# Reading an Interface One Mutation at a Time: a Minibinder on a Viral Capsid Protein

The target is major capsid protein 1 from Alphatristromavirus, possibly just one domain of it. Major capsid proteins are the building blocks of a virus's shell.

Target sequence: MSVVTTRARIAETLTEKHTLGIEKVVATDSWRVGITSREKKLERINISAEISRRIQDEAIAYARNKGIPYLPGINGIAWKLLRLKWLGYTDQINVVMRTVPAEWRDFLTQIMENTQMESMYSELRKVRV

The starting design is a 78-residue helical minibinder.

Starting design: SEELEEYVDEQYNIAIKKMFALLEVLEDKEKVKKIDDYNDSLNAAMLEYSYTKSEELLKKIKKLIEIIMDYLDEVENN

A model of the two together, with the target as the first chain:
Amino acid sequence: MSVVTTRARIAETLTEKHTLGIEKVVATDSWRVGITSREKKLERINISAEISRRIQDEAIAYARNKGIPYLPGINGIAWKLLRLKWLGYTDQINVVMRTVPAEWRDFLTQIMENTQMESMYSELRKVRV
Amino acid sequence: SEELEEYVDEQYNIAIKKMFALLEVLEDKEKVKKIDDYNDSLNAAMLEYSYTKSEELLKKIKKLIEIIMDYLDEVENN
């Protein structure tokens, strides 16, 4: 058994069926059945992965629309800015924005102001309880 | 090389997803700060690579990602 196999098994266990099963169990039999600490951690991982995937998809679209090369590292920078915004660290946001190439600053502003991104991030923080 | 660049890009995105997930759930402030510092270092290196396209820097980024992934595995197992 390898670390790769263990990760794949966790991902398969928390596929749409398993995650939906937890939520569907709430709808069908007992909505008060609690999610275990391990299951909540894995749900947080899945939400985080979706946020990251959407950032990457939006960045690819932005580069294509602007006719500029994709910026390696943009995913981590956008994620950092989302986190700084939620923490209220405005000074650090300004520092990060100044280090980013000027043509990518509008993209990062769009990500920080995107209501879907805000909603998904808020969902992530609700699961951490 | 193109092969190394693709590999590093793939591993970078895996590392980012993992760090992002852990930063939102970890309670240990020392671990949070270390992961936050790793993210800052990795993003800065990736940005520098975007300007320079240095193969030497790309190899250093690969090593940095491997160090980060090892640390993240330790955090997840403890």

Two of the binder's helices do most of the work in the starting model. On helix 1, the side chain of Y12 hydrogen-bonds to the backbone of the target's G73 and G76, N13 bonds to N75, and F20 lies against S48, I51, W79 and Y121. E24 forms a salt bridge with R83. On helix 2, D36 and D40 pair with K80, N43 bonds to the backbone of G76, and M46, L47, S50 and Y51 line up along the target's loops around L71, P72 and P101.

Every structure and every outcome here is computed, and none has been tested by experiment. Each variant is compared with the parent sequence, meaning the best design so far; a variant replaces the parent only if it is predicted to do better.

## 1. E to Y at position 24

E24, on helix 1 of the binder, pairs its negative charge with the target's R83 and rests on L124. Does the variant with tyrosine here hold on to the target more tightly?

Seemingly not; its predicted grip loosens, and the parent sequence stays. Y24 hydrogen-bonds to R83 and Y121 and lies against Y121 and L124, but it has no charge to offer. Losing the salt bridge is a likely reason, since arginine favors an acidic partner.

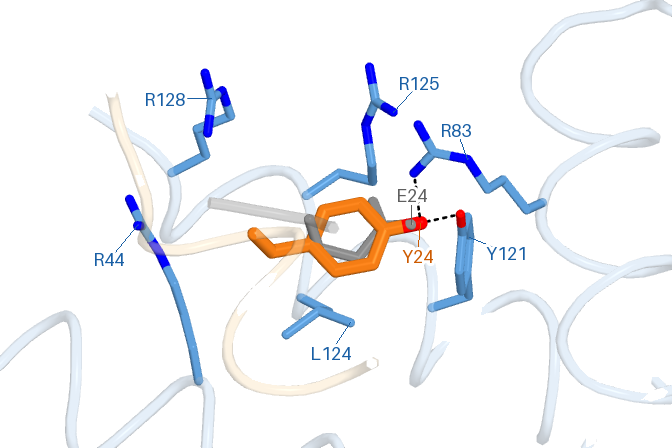
Close-up of E to Y at position 24, with the old side chain in gray, the new one in orange and target residues including R83, Y121 and L124 in blue. Each close-up shows one of several predicted models, with close polar atoms joined by dashes; only those that persist from model to model count as bonds in the text.

## 2. M to W at position 19

M19 is on helix 1 but has no steady contact with the target. I need a binder at least as good as the parent sequence. Does the variant with tryptophan at 19 clear that bar?

No, it is predicted to fall far short, and the parent is kept. The model no longer places the binder reliably, so there are no new contacts to read. Tryptophan's bulk may be hard to fit here, though that is only a guess.

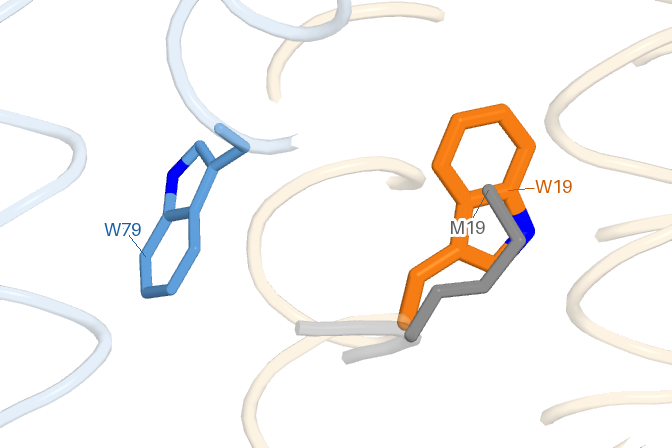
Close-up of M to W at position 19, with the target's W79.

## 3. N to Y at position 39

N39, on helix 2, rests against the target's W79. Would you expect a mutation to tyrosine to loosen this binder's hold on the target?

Yes, the hold is predicted to loosen greatly, and the parent stays. Again the model gives no dependable placement. Tyrosine is much larger than asparagine, and crowding is a plausible cause.

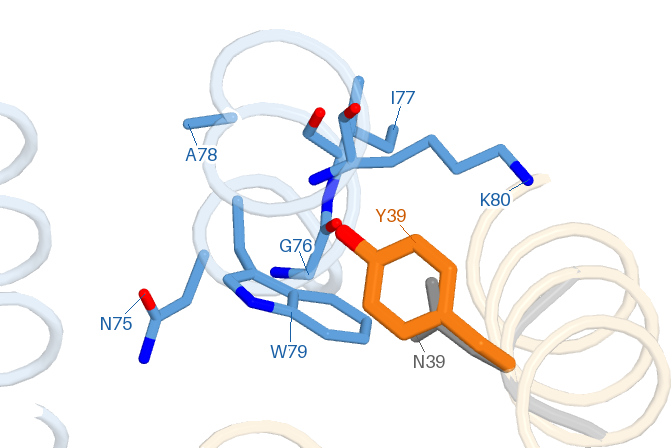
Close-up of N to Y at position 39, the variant laid onto the earlier design's pose, with target residues including G76, W79 and K80.

## 4. K to E at position 17, with L to A at position 23

Both residues are on helix 1. K17 lies against the target's S52, while L23 packs on W79 and R83. Is the variant carrying both mutations predicted to bind the target more strongly?

Yes, it appears to bind more strongly, and it becomes the new parent sequence. E17 now hydrogen-bonds to S52 and touches A49, while its backbone bonds to S48. A23 still meets W79, and its backbone bonds to R83. The acid's polar fit beside serine may help, but the pair was tried together, so neither mutation can take the credit yet.

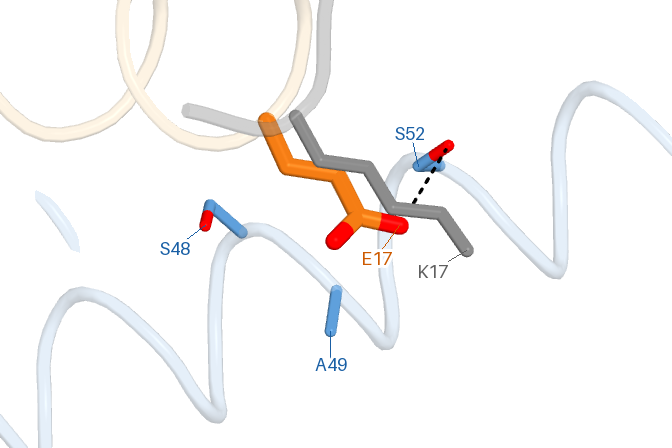
Close-up of K to E at position 17, with the target's S48, A49 and S52.

## 5. F to Y at position 20

F20, in the middle of helix 1, packs on the target's S48, I51, W79, Y121 and L124. The mutation adds one hydroxyl group to the ring. Does this variant hold on to the target more tightly?

Seemingly yes: it is predicted to be better, and it is carried forward. The binder shifts in the model. Y20 now packs on W79 and R83, and its side chain hydrogen-bonds to the backbone of K80. It touches fewer residues than F20 did, so a polar group that suits this spot is the likelier explanation.

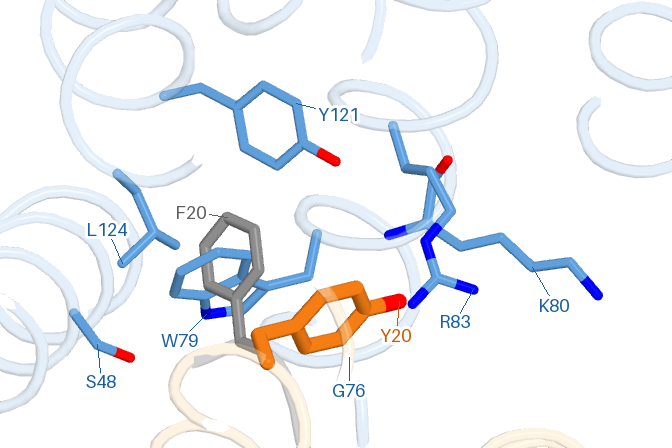
Close-up of F to Y at position 20, with target residues including W79, K80 and R83.

## 6. E to K at position 17, with D to Y at position 36

In the current parent, E17 forms a salt bridge with the target's R7 and packs on S48 and A49, with a backbone bond to S48. D36, on helix 2, pairs with R83. I need a binder at least as good as the parent. Does this double variant clear the bar?

No, it is predicted to fall far short, and the parent stays. The binder loses its dependable placement. Both mutations remove a negative charge that faces an arginine, which could well be costly, but the two effects can't be separated.

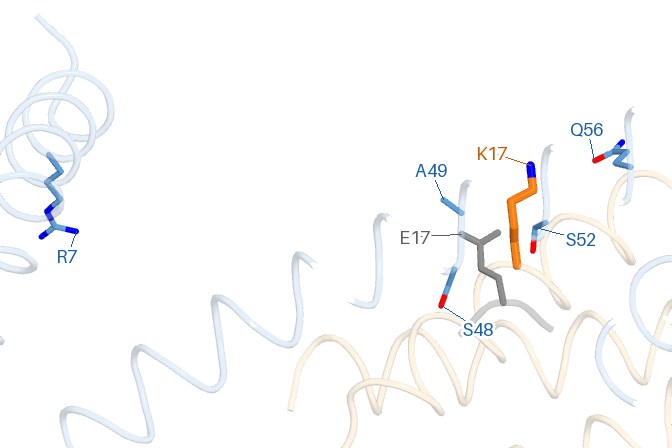
Close-up of E to K at position 17, with target residues including R7, S48 and S52.

## 7. E to D at position 10, with L to M at position 47

E10, on helix 1, has no steady contact with the target. L47, on helix 2, packs on T99. Would you expect these two modest mutations to loosen the binder's hold?

Yes, the predicted hold loosens by a wide margin, and the parent is kept. D10 still touches nothing steadily, and M47 moves to I77 and V100. The contacts don't explain so large a drop.

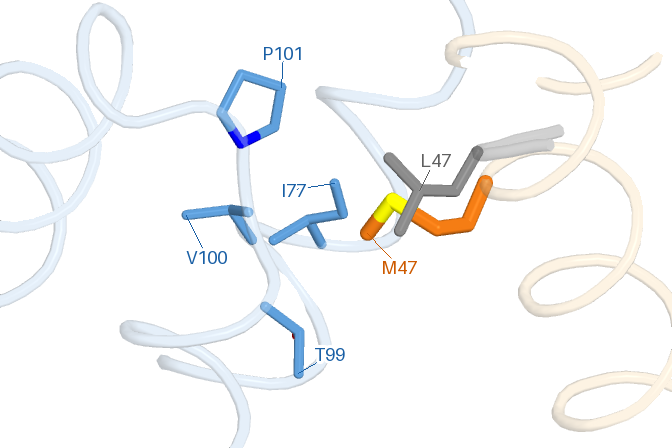
Close-up of L to M at position 47, with the target's I77, T99, V100 and P101.

## 8. A to L at position 23

A23, on helix 1, makes only slight contact with the target's R83. This mutation restores the leucine of the starting design. Is the variant predicted to bind the target more strongly?

Yes, it appears to bind more strongly, and it becomes the parent sequence. L23 packs properly on R83, and elsewhere N43 regains its bond to the backbone of G76. The larger side chain probably covers more of the arginine. This also suggests that the earlier gain at 17 and 23 owed little to the alanine.

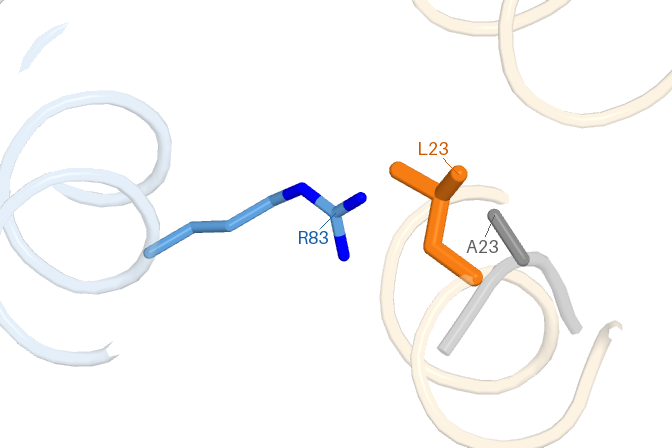
Close-up of A to L at position 23, with the target's R83.

## 9. I to Y at position 16

I16, on helix 1, packs on the target's G76 and W79. Does the variant with tyrosine here hold on to the target more tightly?

Seemingly not; its predicted grip loosens greatly, and the parent stays. No reliable placement comes back. The extra size of tyrosine may be too much where isoleucine already sits close.

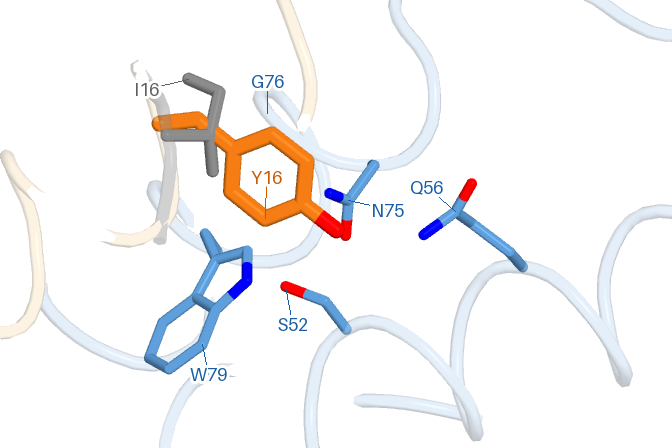
Close-up of I to Y at position 16, the variant laid onto the earlier design's pose, with target residues including N75, G76 and W79.

## 10. E to A at position 17

E17 packs on the target's S48, A49 and S52, and its backbone hydrogen-bonds to S48. I need a binder at least as good as the parent. Does trimming the side chain to alanine clear that bar?

No, it is predicted to fall short, and the parent is kept. Only the backbone bond to S48 remains. With a single mutation in play, the glutamate side chain itself seems to matter, probably through the contacts that alanine is too small to make.

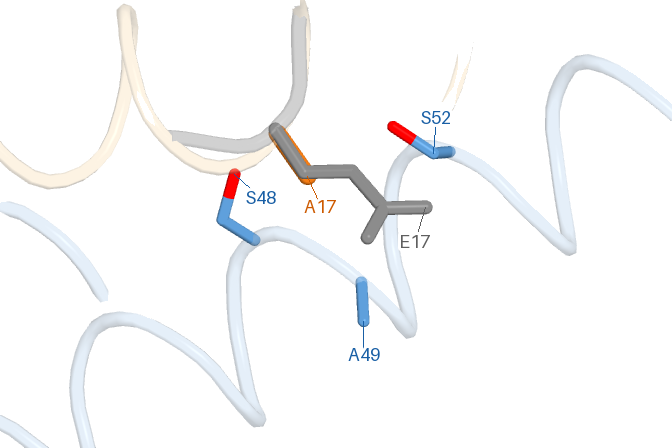
Close-up of E to A at position 17, with the target's S48, A49 and S52.

## 11. A to S at position 21

A21, on helix 1, packs on the target's R44 and I45, and its backbone bonds to R44. Would you expect serine to loosen this binder's hold?

No, the predicted hold is about unchanged, so the parent stays. S21 keeps all of those contacts. Serine is nearly as small as alanine, which fits the result.

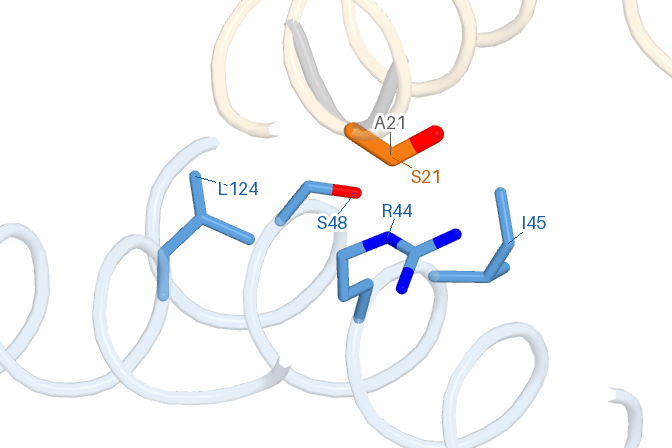
Close-up of A to S at position 21, with target residues including R44 and I45.

## 12. D to E at position 40

D40, on helix 2, forms a salt bridge with the target's K80. Glutamate has the same charge on a longer side chain. Is the variant predicted to bind the target more strongly?

No, it appears to bind more weakly, and the parent is kept. E40 still pairs with K80, but N43 loses its contacts with G76. The extra length may upset the neighboring fit.

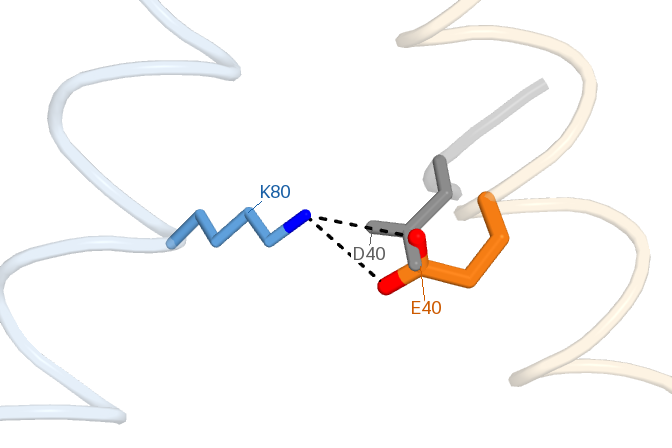
Close-up of D to E at position 40, with the target's K80.

## 13. E to L at position 17, with V to I at position 25

E17 packs on the target's S48, A49 and S52, with its backbone bonded to S48. V25, further along helix 1, packs on R44 and R128. Does this double variant hold on to the target more tightly?

Seemingly not; its predicted grip loosens, and the parent stays. L17 touches I45, S48 and A49 but not S52, while I25 keeps both of its contacts. A greasy side chain may suit the serines poorly, though the mutations were not tried apart.

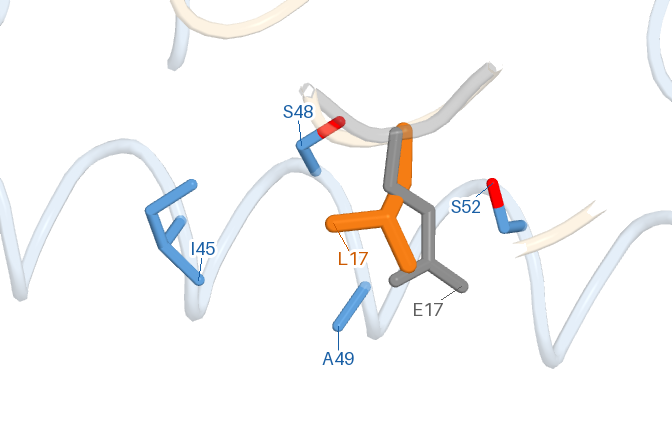
Close-up of E to L at position 17, with the target's I45, S48, A49 and S52.

## 14. Y to S at position 20

Y20 packs on the target's W79 and R83 and bonds to the backbone of K80. I need a binder at least as good as the parent. Does the much smaller serine clear that bar?

Yes, it is predicted to match it, but without a gain the parent stays. S20 touches only W79. Elsewhere D36 pairs with K80 and I16 reaches N75, which may make up for what is lost.

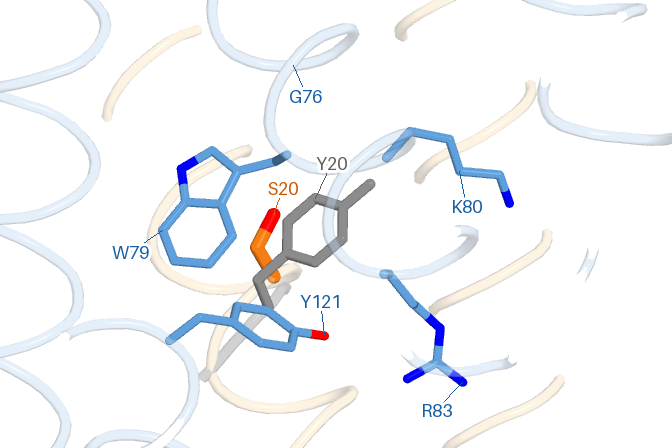
Close-up of Y to S at position 20, with target residues including W79, K80 and R83.

## 15. E to P at position 24

E24 now forms salt bridges with the target's R83 and R125, bonds to Y121 and packs on L124. Proline has no charge and often disrupts helices. Would you expect it to loosen this binder's hold?

No, the predicted hold is about unchanged, and the parent stays. P24 still packs on Y121, L124 and R125. Other acids gain partners, E27 with R128 and D36 with R83, and may cover for the missing charge.

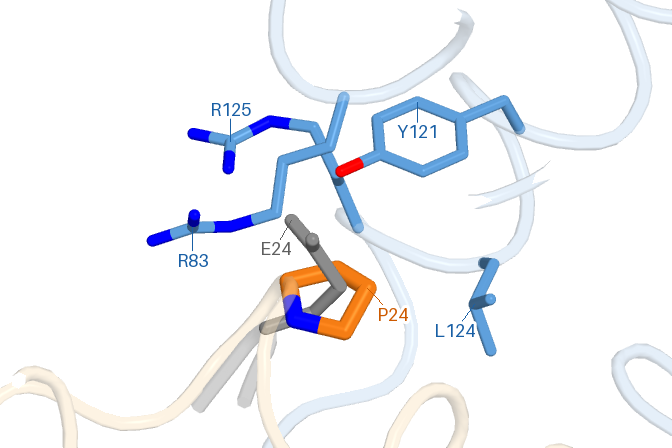
Close-up of E to P at position 24, with the target's R83, Y121, L124 and R125.

## 16. Y to F at position 20, with A to K at position 21

Y20 packs on W79 and R83 and bonds to the backbone of K80. A21 packs on R44 and I45, with a backbone bond to R44. Is this double variant predicted to bind the target more strongly?

No, it appears to bind far more weakly, and the parent is kept. The binder shifts. F20 keeps W79 and R83 but loses the bond to K80, and K21 is left with only a faint touch on I45. Lysine's positive charge near R44 is a likely problem, though the two mutations can't be told apart.

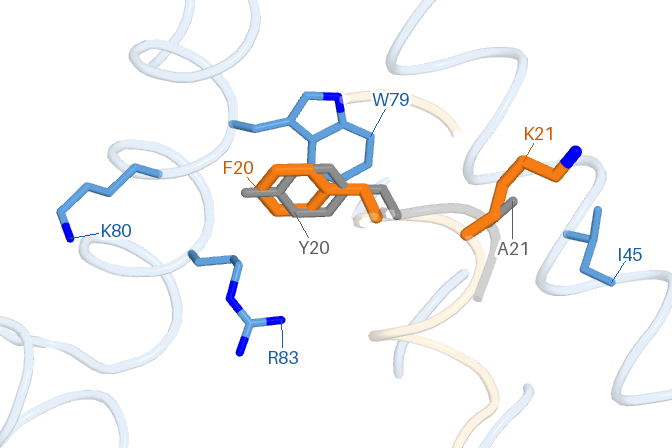
Close-up of Y to F at position 20 with A to K at position 21, the old binder laid onto the new pose, with the target's I45, W79, K80 and R83.

## The final design

The best design is the parent that emerged from the eighth variant. It differs from the start by just two mutations, K to E at 17 and F to Y at 20, and is predicted to bind far better than the starting design.

Final design: SEELEEYVDEQYNIAIEKMYALLEVLEDKEKVKKIDDYNDSLNAAMLEYSYTKSEELLKKIKKLIEIIMDYLDEVENN

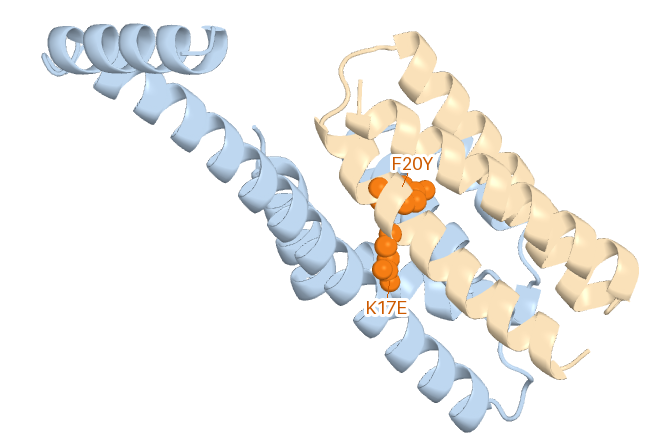
The whole final complex, target in pale blue and binder in pale orange, with the side chains that differ from the start shown as orange spheres.

## What this target wants from a binder

The predictions favor a helix 1 that is acidic at 17, beside S48, A49 and S52: alanine alone did worse there, and lysine and leucine did worse in company with other mutations. At 20, next to W79 and K80, they favor a polar group. Tyrosine beat phenylalanine, and serine matched tyrosine, so the ring is not essential. At 23, leucine against R83 is favored over alanine.

Position 21 should stay small, as alanine or serine; lysine did badly, though alongside another mutation. An acid at 24 suits the arginines around it, but proline's equal showing means it is not indispensable. At 40, aspartate is favored over glutamate opposite K80, so length counts as well as charge.

The main thing to avoid is a bulky aromatic at 16, 19 or 39, where each one cost the model its reliable placement. Y12, N13, N43 and M46 hold the loop and helix start from P72 to G76 in the final model. They were never mutated, so keeping them is a sensible default rather than a tested lesson.